The starting design was a 79-residue minibinder against a DUF3467 domain-containing protein from Myxococcia.

Target sequence: MSDERSKTVQIQVDLDPETAQGMYVNMAMVNHTDGEFTIDFIYVQPQAPKAKVRARIISSPRHTKRLLVALADAVEKFERKHGPITLDESAPSGHILN

Starting binder: NSLFSENATPVLLAEPDGESEEMIEAFLAVLAYFYEEVAKKAAESEGEARENFEDQLRQLERDASAFERALARKRRARQ

Computed backbone of the complex, before any changes:
Amino acid sequence: MSDERSKTVQIQVDLDPETAQGMYVNMAMVNHTDGEFTIDFIYVQPQAPKAKVRARIISSPRHTKRLLVALADAVEKFERKHGPITLDESAPSGHILN
Amino acid sequence: NSLFSENATPVLLAEPDGESEEMIEAFLAVLAYFYEEVAKKAAESEGEARENFEDQLRQLERDASAFERALARKRRARQ
Repeated sequence: MSDERSKTVQIQVDLDPETAQGMYVNMAMVNHTDGEFTIDFIYVQPQAPKAKVRARIISSPRHTKRLLVALADAVEKFERKHGPITLDESAPSGHILN
Repeated sequence: NSLFSENATPVLLAEPDGESEEMIEAFLAVLAYFYEEVAKKAAESEGEARENFEDQLRQLERDASAFERALARKRRARQ
């Protein structure tokens, strides 16, 4: 009996349990300089109302643009399958000029 | 504080009608704080920087108005 069928490239993706749980955020701040974008993911808690930056993601302008394109594509695929995502009036939508 | 700059874009991810009254009140408090910080920056600025901060203020006002309307709807529904 031969055990030679395991020629698949092994992928080393390390997703520890704490990261796999993710984090809940309900607000963000997108900032940039000439050399980098900073995306702060914020959690606003209801008690003693308080806002905490839970994660700060730093990325180059080129990487940020590639992420934007990928997100737009993912949302488009989602909408083809499930119908349009409707955003309420507070979202950056119908009146987004820049 | 690096959170507030002329190049900042605040994003509320939460939908007003999907939140509890308590959470809406928390968002309104945070939005009021953000508004005051951005207003200070706008007052210190001129030209394009000031225009960018003023755009942020207008967006913050739109966001606050949406949450205020949602709060009013929820309070009316309790009566």

All complexes were modelled, and the outcomes drawn from them are predictions rather than measurements. A short binder strand and the following loop, from Thr9 to Ala14, paired backbone to backbone with target Val30, Ala28 and Asn26, while the N-terminal loop gathered around target Met29. The binder's first helix lay across target Met27, Val44 and Pro46, and its second helix reached target Glu89 and Ser90. Each mutant was made from, and compared with, the best design so far, here called the working design.

The A8I swap enlarged a binder loop alanine that rested on target Met29. The mutant ranked worse, and no reliable bound arrangement emerged. A branched side chain may not fit just ahead of the paired strand, though no contacts were available to confirm this.

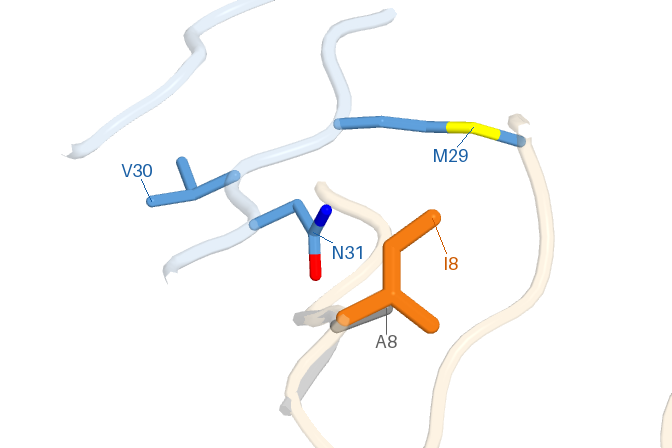
A8I is shown with target Met29, Val30 and Asn31, with the old side chain gray, the new one orange and target residues blue. These views use one predicted model apiece and draw its polar contacts as dashes; only those that persist from model to model count as bonds in the text.

E19T/F34W changed binder Glu19, a loop residue grazing target Tyr24, and binder Phe34, which lay against target Met27 and Met29 from the first helix. Predicted binding was about unchanged. The threonine made no lasting contact, while the tryptophan kept both methionines and added target Ile42. Lost backbone hydrogen bonds from binder Leu3 and Ala14 may have offset the extra packing.

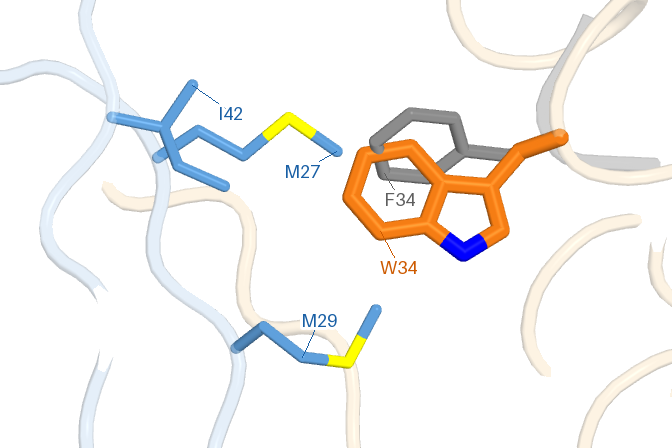
F34W is shown with target Met27, Met29 and Ile42.

E22R/F34Y replaced the same phenylalanine along with binder Glu22, a first-helix residue that touched target Pro46 and hydrogen-bonded to target Gln47. The pair was predicted to impair binding. The binder could not be placed with confidence, and neither swap could be blamed individually.

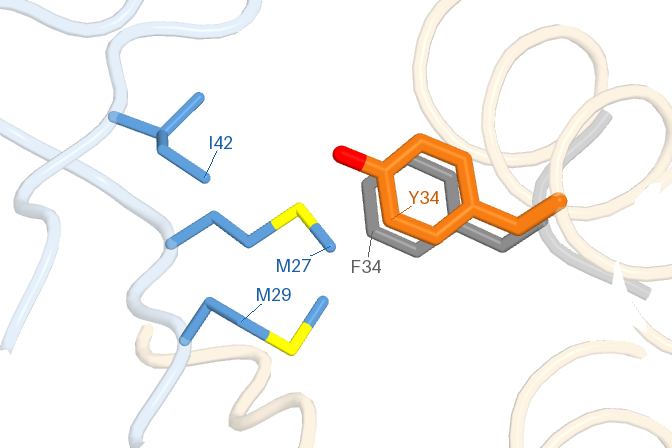
F34Y appears beside target Met27, Met29 and Ile42.

M23Q put an amide in the first helix, where the binder's methionine had leaned on target Pro46. It ranked better and became the working design. The glutamine kept that contact and added a hydrogen bond to the backbone of target Val44. It probably suited the site because it is about as long as methionine but can also satisfy an exposed main-chain group.

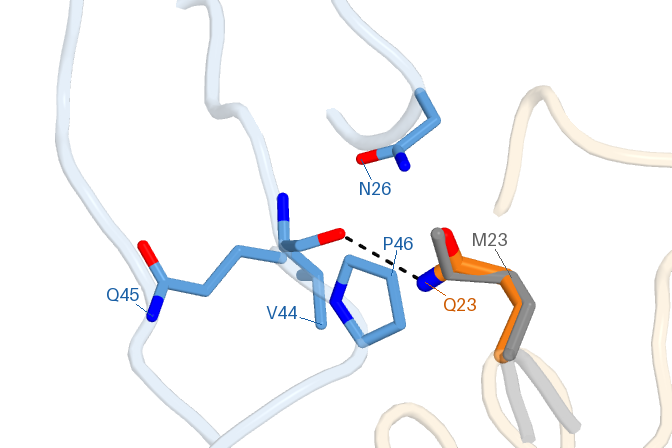
M23Q is drawn with target Asn26, Val44, Gln45 and Pro46.

T9V/D63Y altered binder Thr9, whose backbone paired with target Val30, and binder Asp63, which only brushed target Ser90 from the second helix. This mutant was predicted to improve binding, and both swaps were carried forward. The valine preserved the pairing and the tyrosine settled against Ser90. Binder Asp17 no longer sat near the like-charged target Asp88, although binder Glu15 and Ala66 also lost contacts with that loop. Valine's preference for strands, the new packing or reduced repulsion could each have helped, so the credit could not be divided.

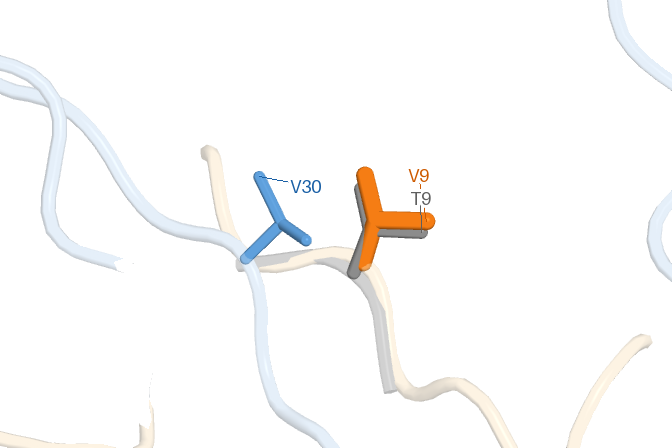
T9V is shown beside target Val30.

In the first helix, F27Y/A29D changed a phenylalanine lying on target Asn26 and Val44 and an alanine touching target Pro49. It ranked level with the working design. The tyrosine added a hydrogen bond to Asn26, and the aspartate traded its proline contact for a salt bridge with target Lys50, while binder Gln23 came off target Pro46. The new polar bonds may only have repaid the lost packing and the cost of shedding water.

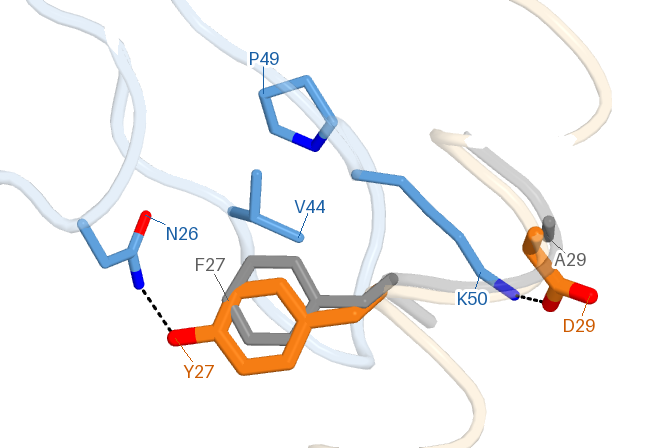
F27Y/A29D appears with target Asn26, Val44, Pro49 and Lys50.

N7D/Y63F replaced binder Asn7, a loop residue that touched target His32 and hydrogen-bonded to its backbone, and binder Tyr63, which lay on target Ser90. The ranking hardly moved. The aspartate stayed against His32 without the hydrogen bond, and the phenylalanine had no consistent partner, suggesting that neither lost interaction was essential.

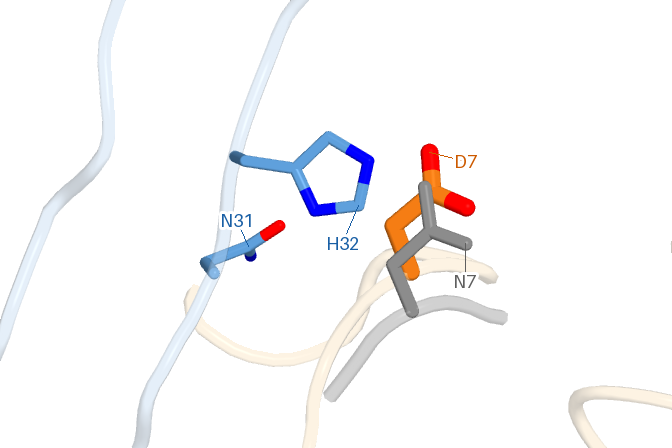
N7D is drawn with target Asn31 and His32.

V9E/P16Y exchanged the binder's strand valine, paired with target Val30, and a loop proline resting on target Asp88. No clear change in binding was predicted. The glutamate maintained the pairing, as a main-chain interaction allows. The tyrosine touched target Asp88 and Glu89 and bonded to Asp88 through its backbone, gains perhaps cancelled by losses that included the bond between binder Ala14 and target Asn26.

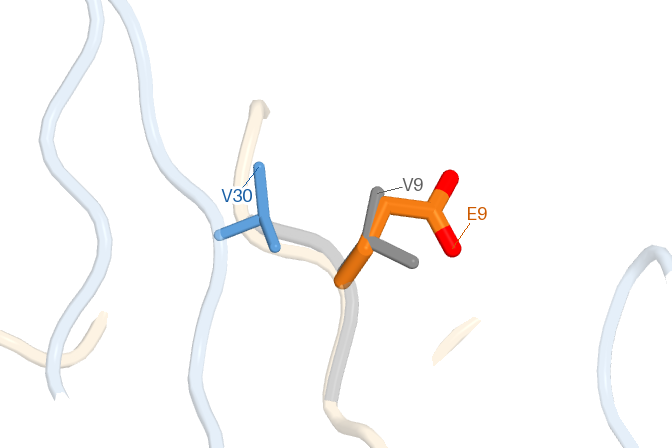
V9E is shown beside target Val30.

S2D added a negative charge near the binder's N-terminus, where the serine's backbone hydrogen-bonded to target Asn31. The mutant ranked about the same. The bond persisted, presumably because it did not depend on the side chain.

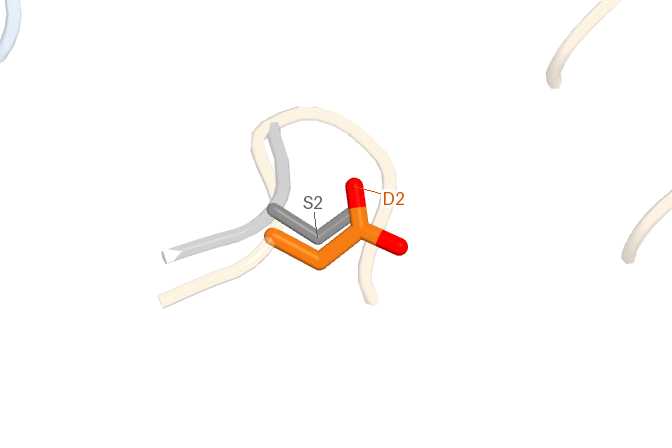
S2D is shown with no target residue near enough to draw.

P16K placed lysine at the binder loop position that touched target Asp88. Predicted binding held steady. Like tyrosine before it, the lysine lay against target Asp88 and Glu89 and made a backbone hydrogen bond to Asp88. No salt bridge formed, which may explain why the complementary charge brought no benefit.

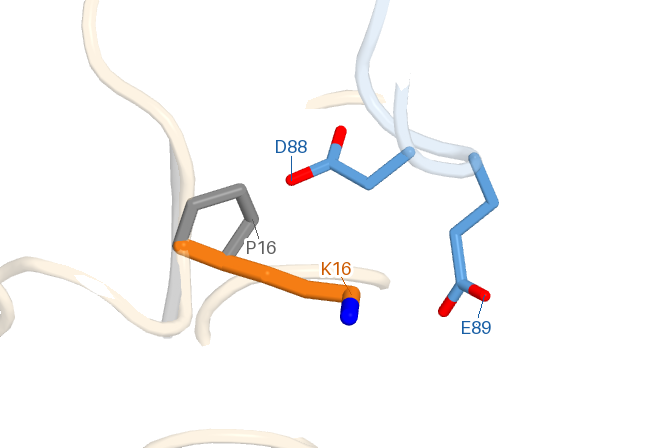
P16K appears with target Asp88 and Glu89.

A26I enlarged a first-helix alanine that sat against target Pro46. The swap was predicted to impair binding. The isoleucine met target Gln47 and Ala48 instead, binder Glu22 and Gln23 both left Pro46, and Gln23 lost its hydrogen bond to target Val44. The extra bulk probably disturbed the close fit between the helix and this target loop.

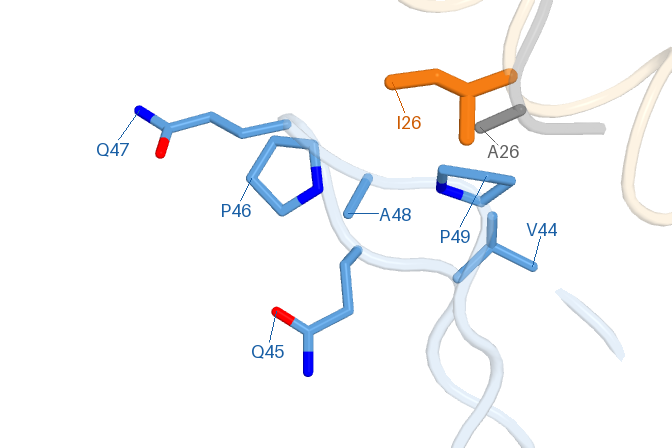
A26I is drawn with target Val44 through Pro49.

R69N removed the second-helix arginine that formed a salt bridge with target Glu89. The ranking was essentially unaltered. The asparagine found no stable contact, so the bridge had probably contributed little, as is common for ion pairs exposed to water.

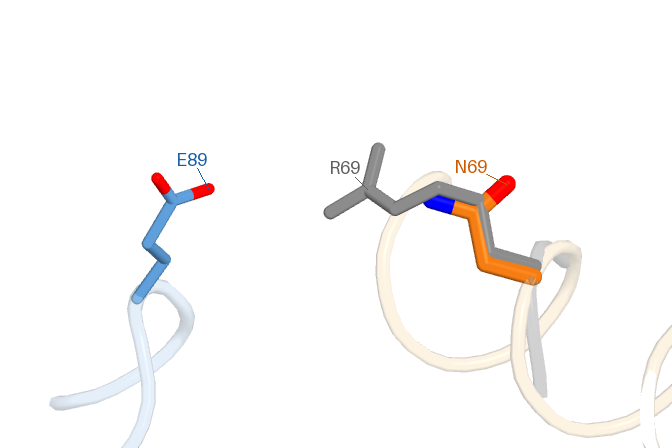
R69N is shown beside target Glu89.

E15A trimmed a binder loop glutamate that lay near the likewise negative target Asp88. It was predicted neither to improve nor to impair binding. The alanine just skimmed Asp88, and any repulsion it relieved was apparently weak.

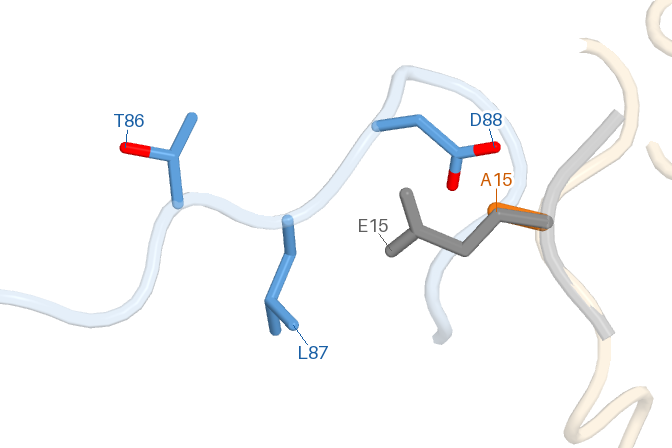
E15A appears with target Thr86, Leu87 and Asp88.

A26R put a long, charged side chain in place of the binder alanine facing target Pro46. This mutant ranked worse. The arginine still touched Pro46 and hydrogen-bonded to its backbone, but binder Glu22 again lost its hold on that proline, and contacts shifted elsewhere. Together with the isoleucine result, this suggested a site best filled by a small residue.

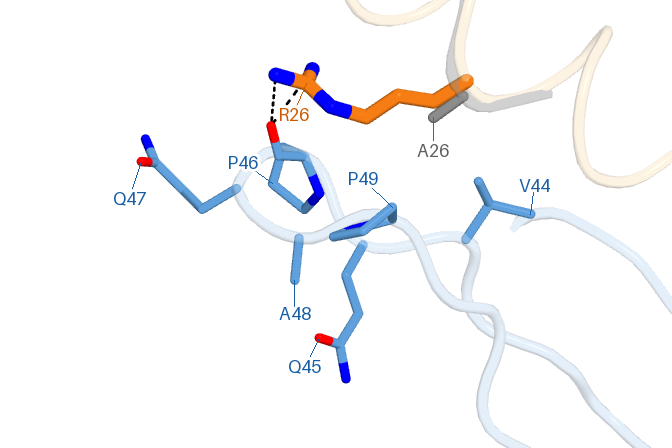
A26R is drawn with target Val44 through Pro49.

F27L removed the binder's aromatic ring from its place on target Asn26 and Val44. Predicted binding stayed much as it was. The leucine kept only Val44, and binder Ala29 parted from target Pro49, so covering the valine may have been sufficient.

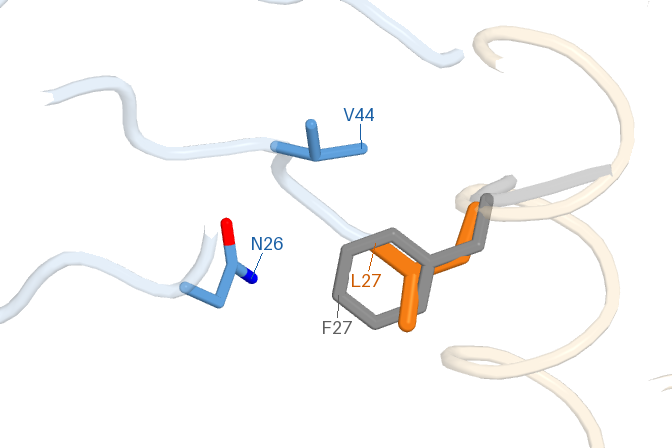
F27L is shown with target Asn26 and Val44.

F27H substituted a smaller, more polar ring for the same phenylalanine. It ranked on a par with the working design. The histidine held both target Asn26 and Val44, and binder Leu31 touched target Met27 in place of binder Leu12. The position appeared to tolerate varied side chains that reached Val44.

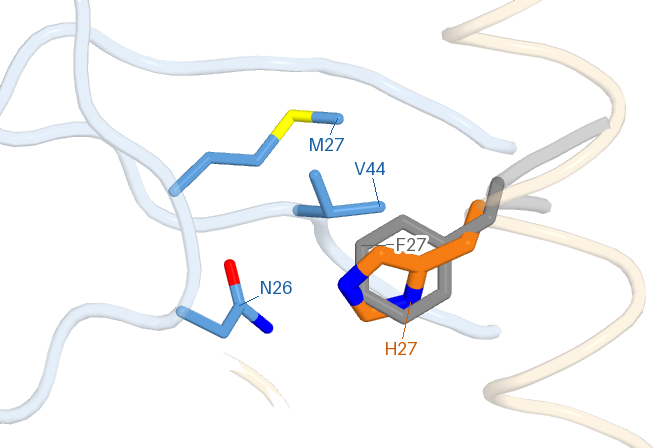
F27H appears with target Asn26, Met27 and Val44.

F67L changed a second-helix phenylalanine that had no regular contact with the target. The swap was predicted to improve binding and joined the working design. The leucine did not engage the target either, but binder Phe27 gained a contact with target Met27 as binder Leu12 lost one. Repacking between the binder's helices is a possible cause, although the contacts alone did not explain the gain.

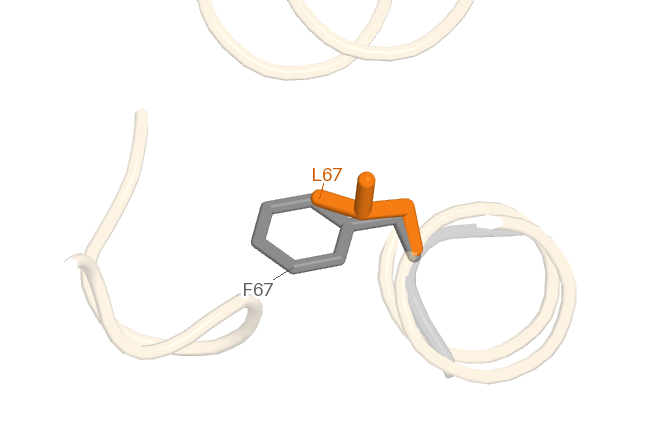
F67L is shown with no target residue close enough to include.

Y63L put an aliphatic side chain where the binder's tyrosine rested on target Ser90. The mutant ranked about equally. The leucine kept that contact, suggesting that a ring was unnecessary. Binder Leu13 and Ala66 picked up target Ala28 and Glu89, respectively, while binder Phe34 left target Met27.

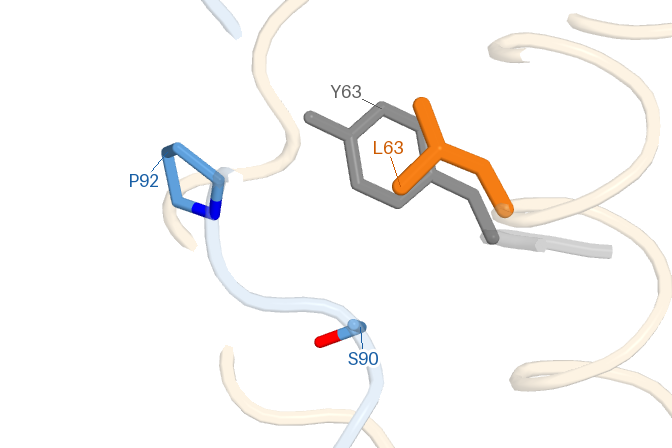
Y63L is drawn with target Ser90 and Pro92.

The best design overall carried T9V/M23Q/D63Y/F67L. It ranked far better than the starting design, and its interface was modelled with confidence.

Final binder: NSLFSENAVPVLLAEPDGESEEQIEAFLAVLAYFYEEVAKKAAESEGEARENFEDQLRQLERYASALERALARKRRARQ

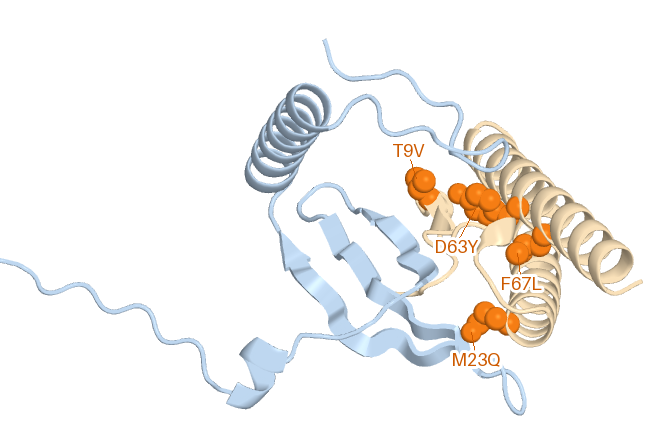
The final complex shows the target in pale blue and the binder in pale orange, with side chains changed from the start as orange spheres.

The predictions favored a binder that paired its backbone with target Asn26, Ala28 and Val30 and covered target Met27 and Met29 with nonpolar side chains, here binder Leu3, Ala8, Pro10, Leu13 and Phe34. On the binder's first helix, they favored glutamine at 23 to bond with the backbone of target Val44, alanine at 26 against target Pro46, and a side chain at 27 large enough to reach Val44. Leucine was preferred to phenylalanine at binder position 67, outside the interface. Binder Val9 and Tyr63 helped as a pair, though each position accepted substitutes. Adjusting charges near target Asp88 and Glu89 brought no predicted gain by itself, and the changes to avoid were bulky residues at binder positions 8 and 26 and the E22R/F34Y combination.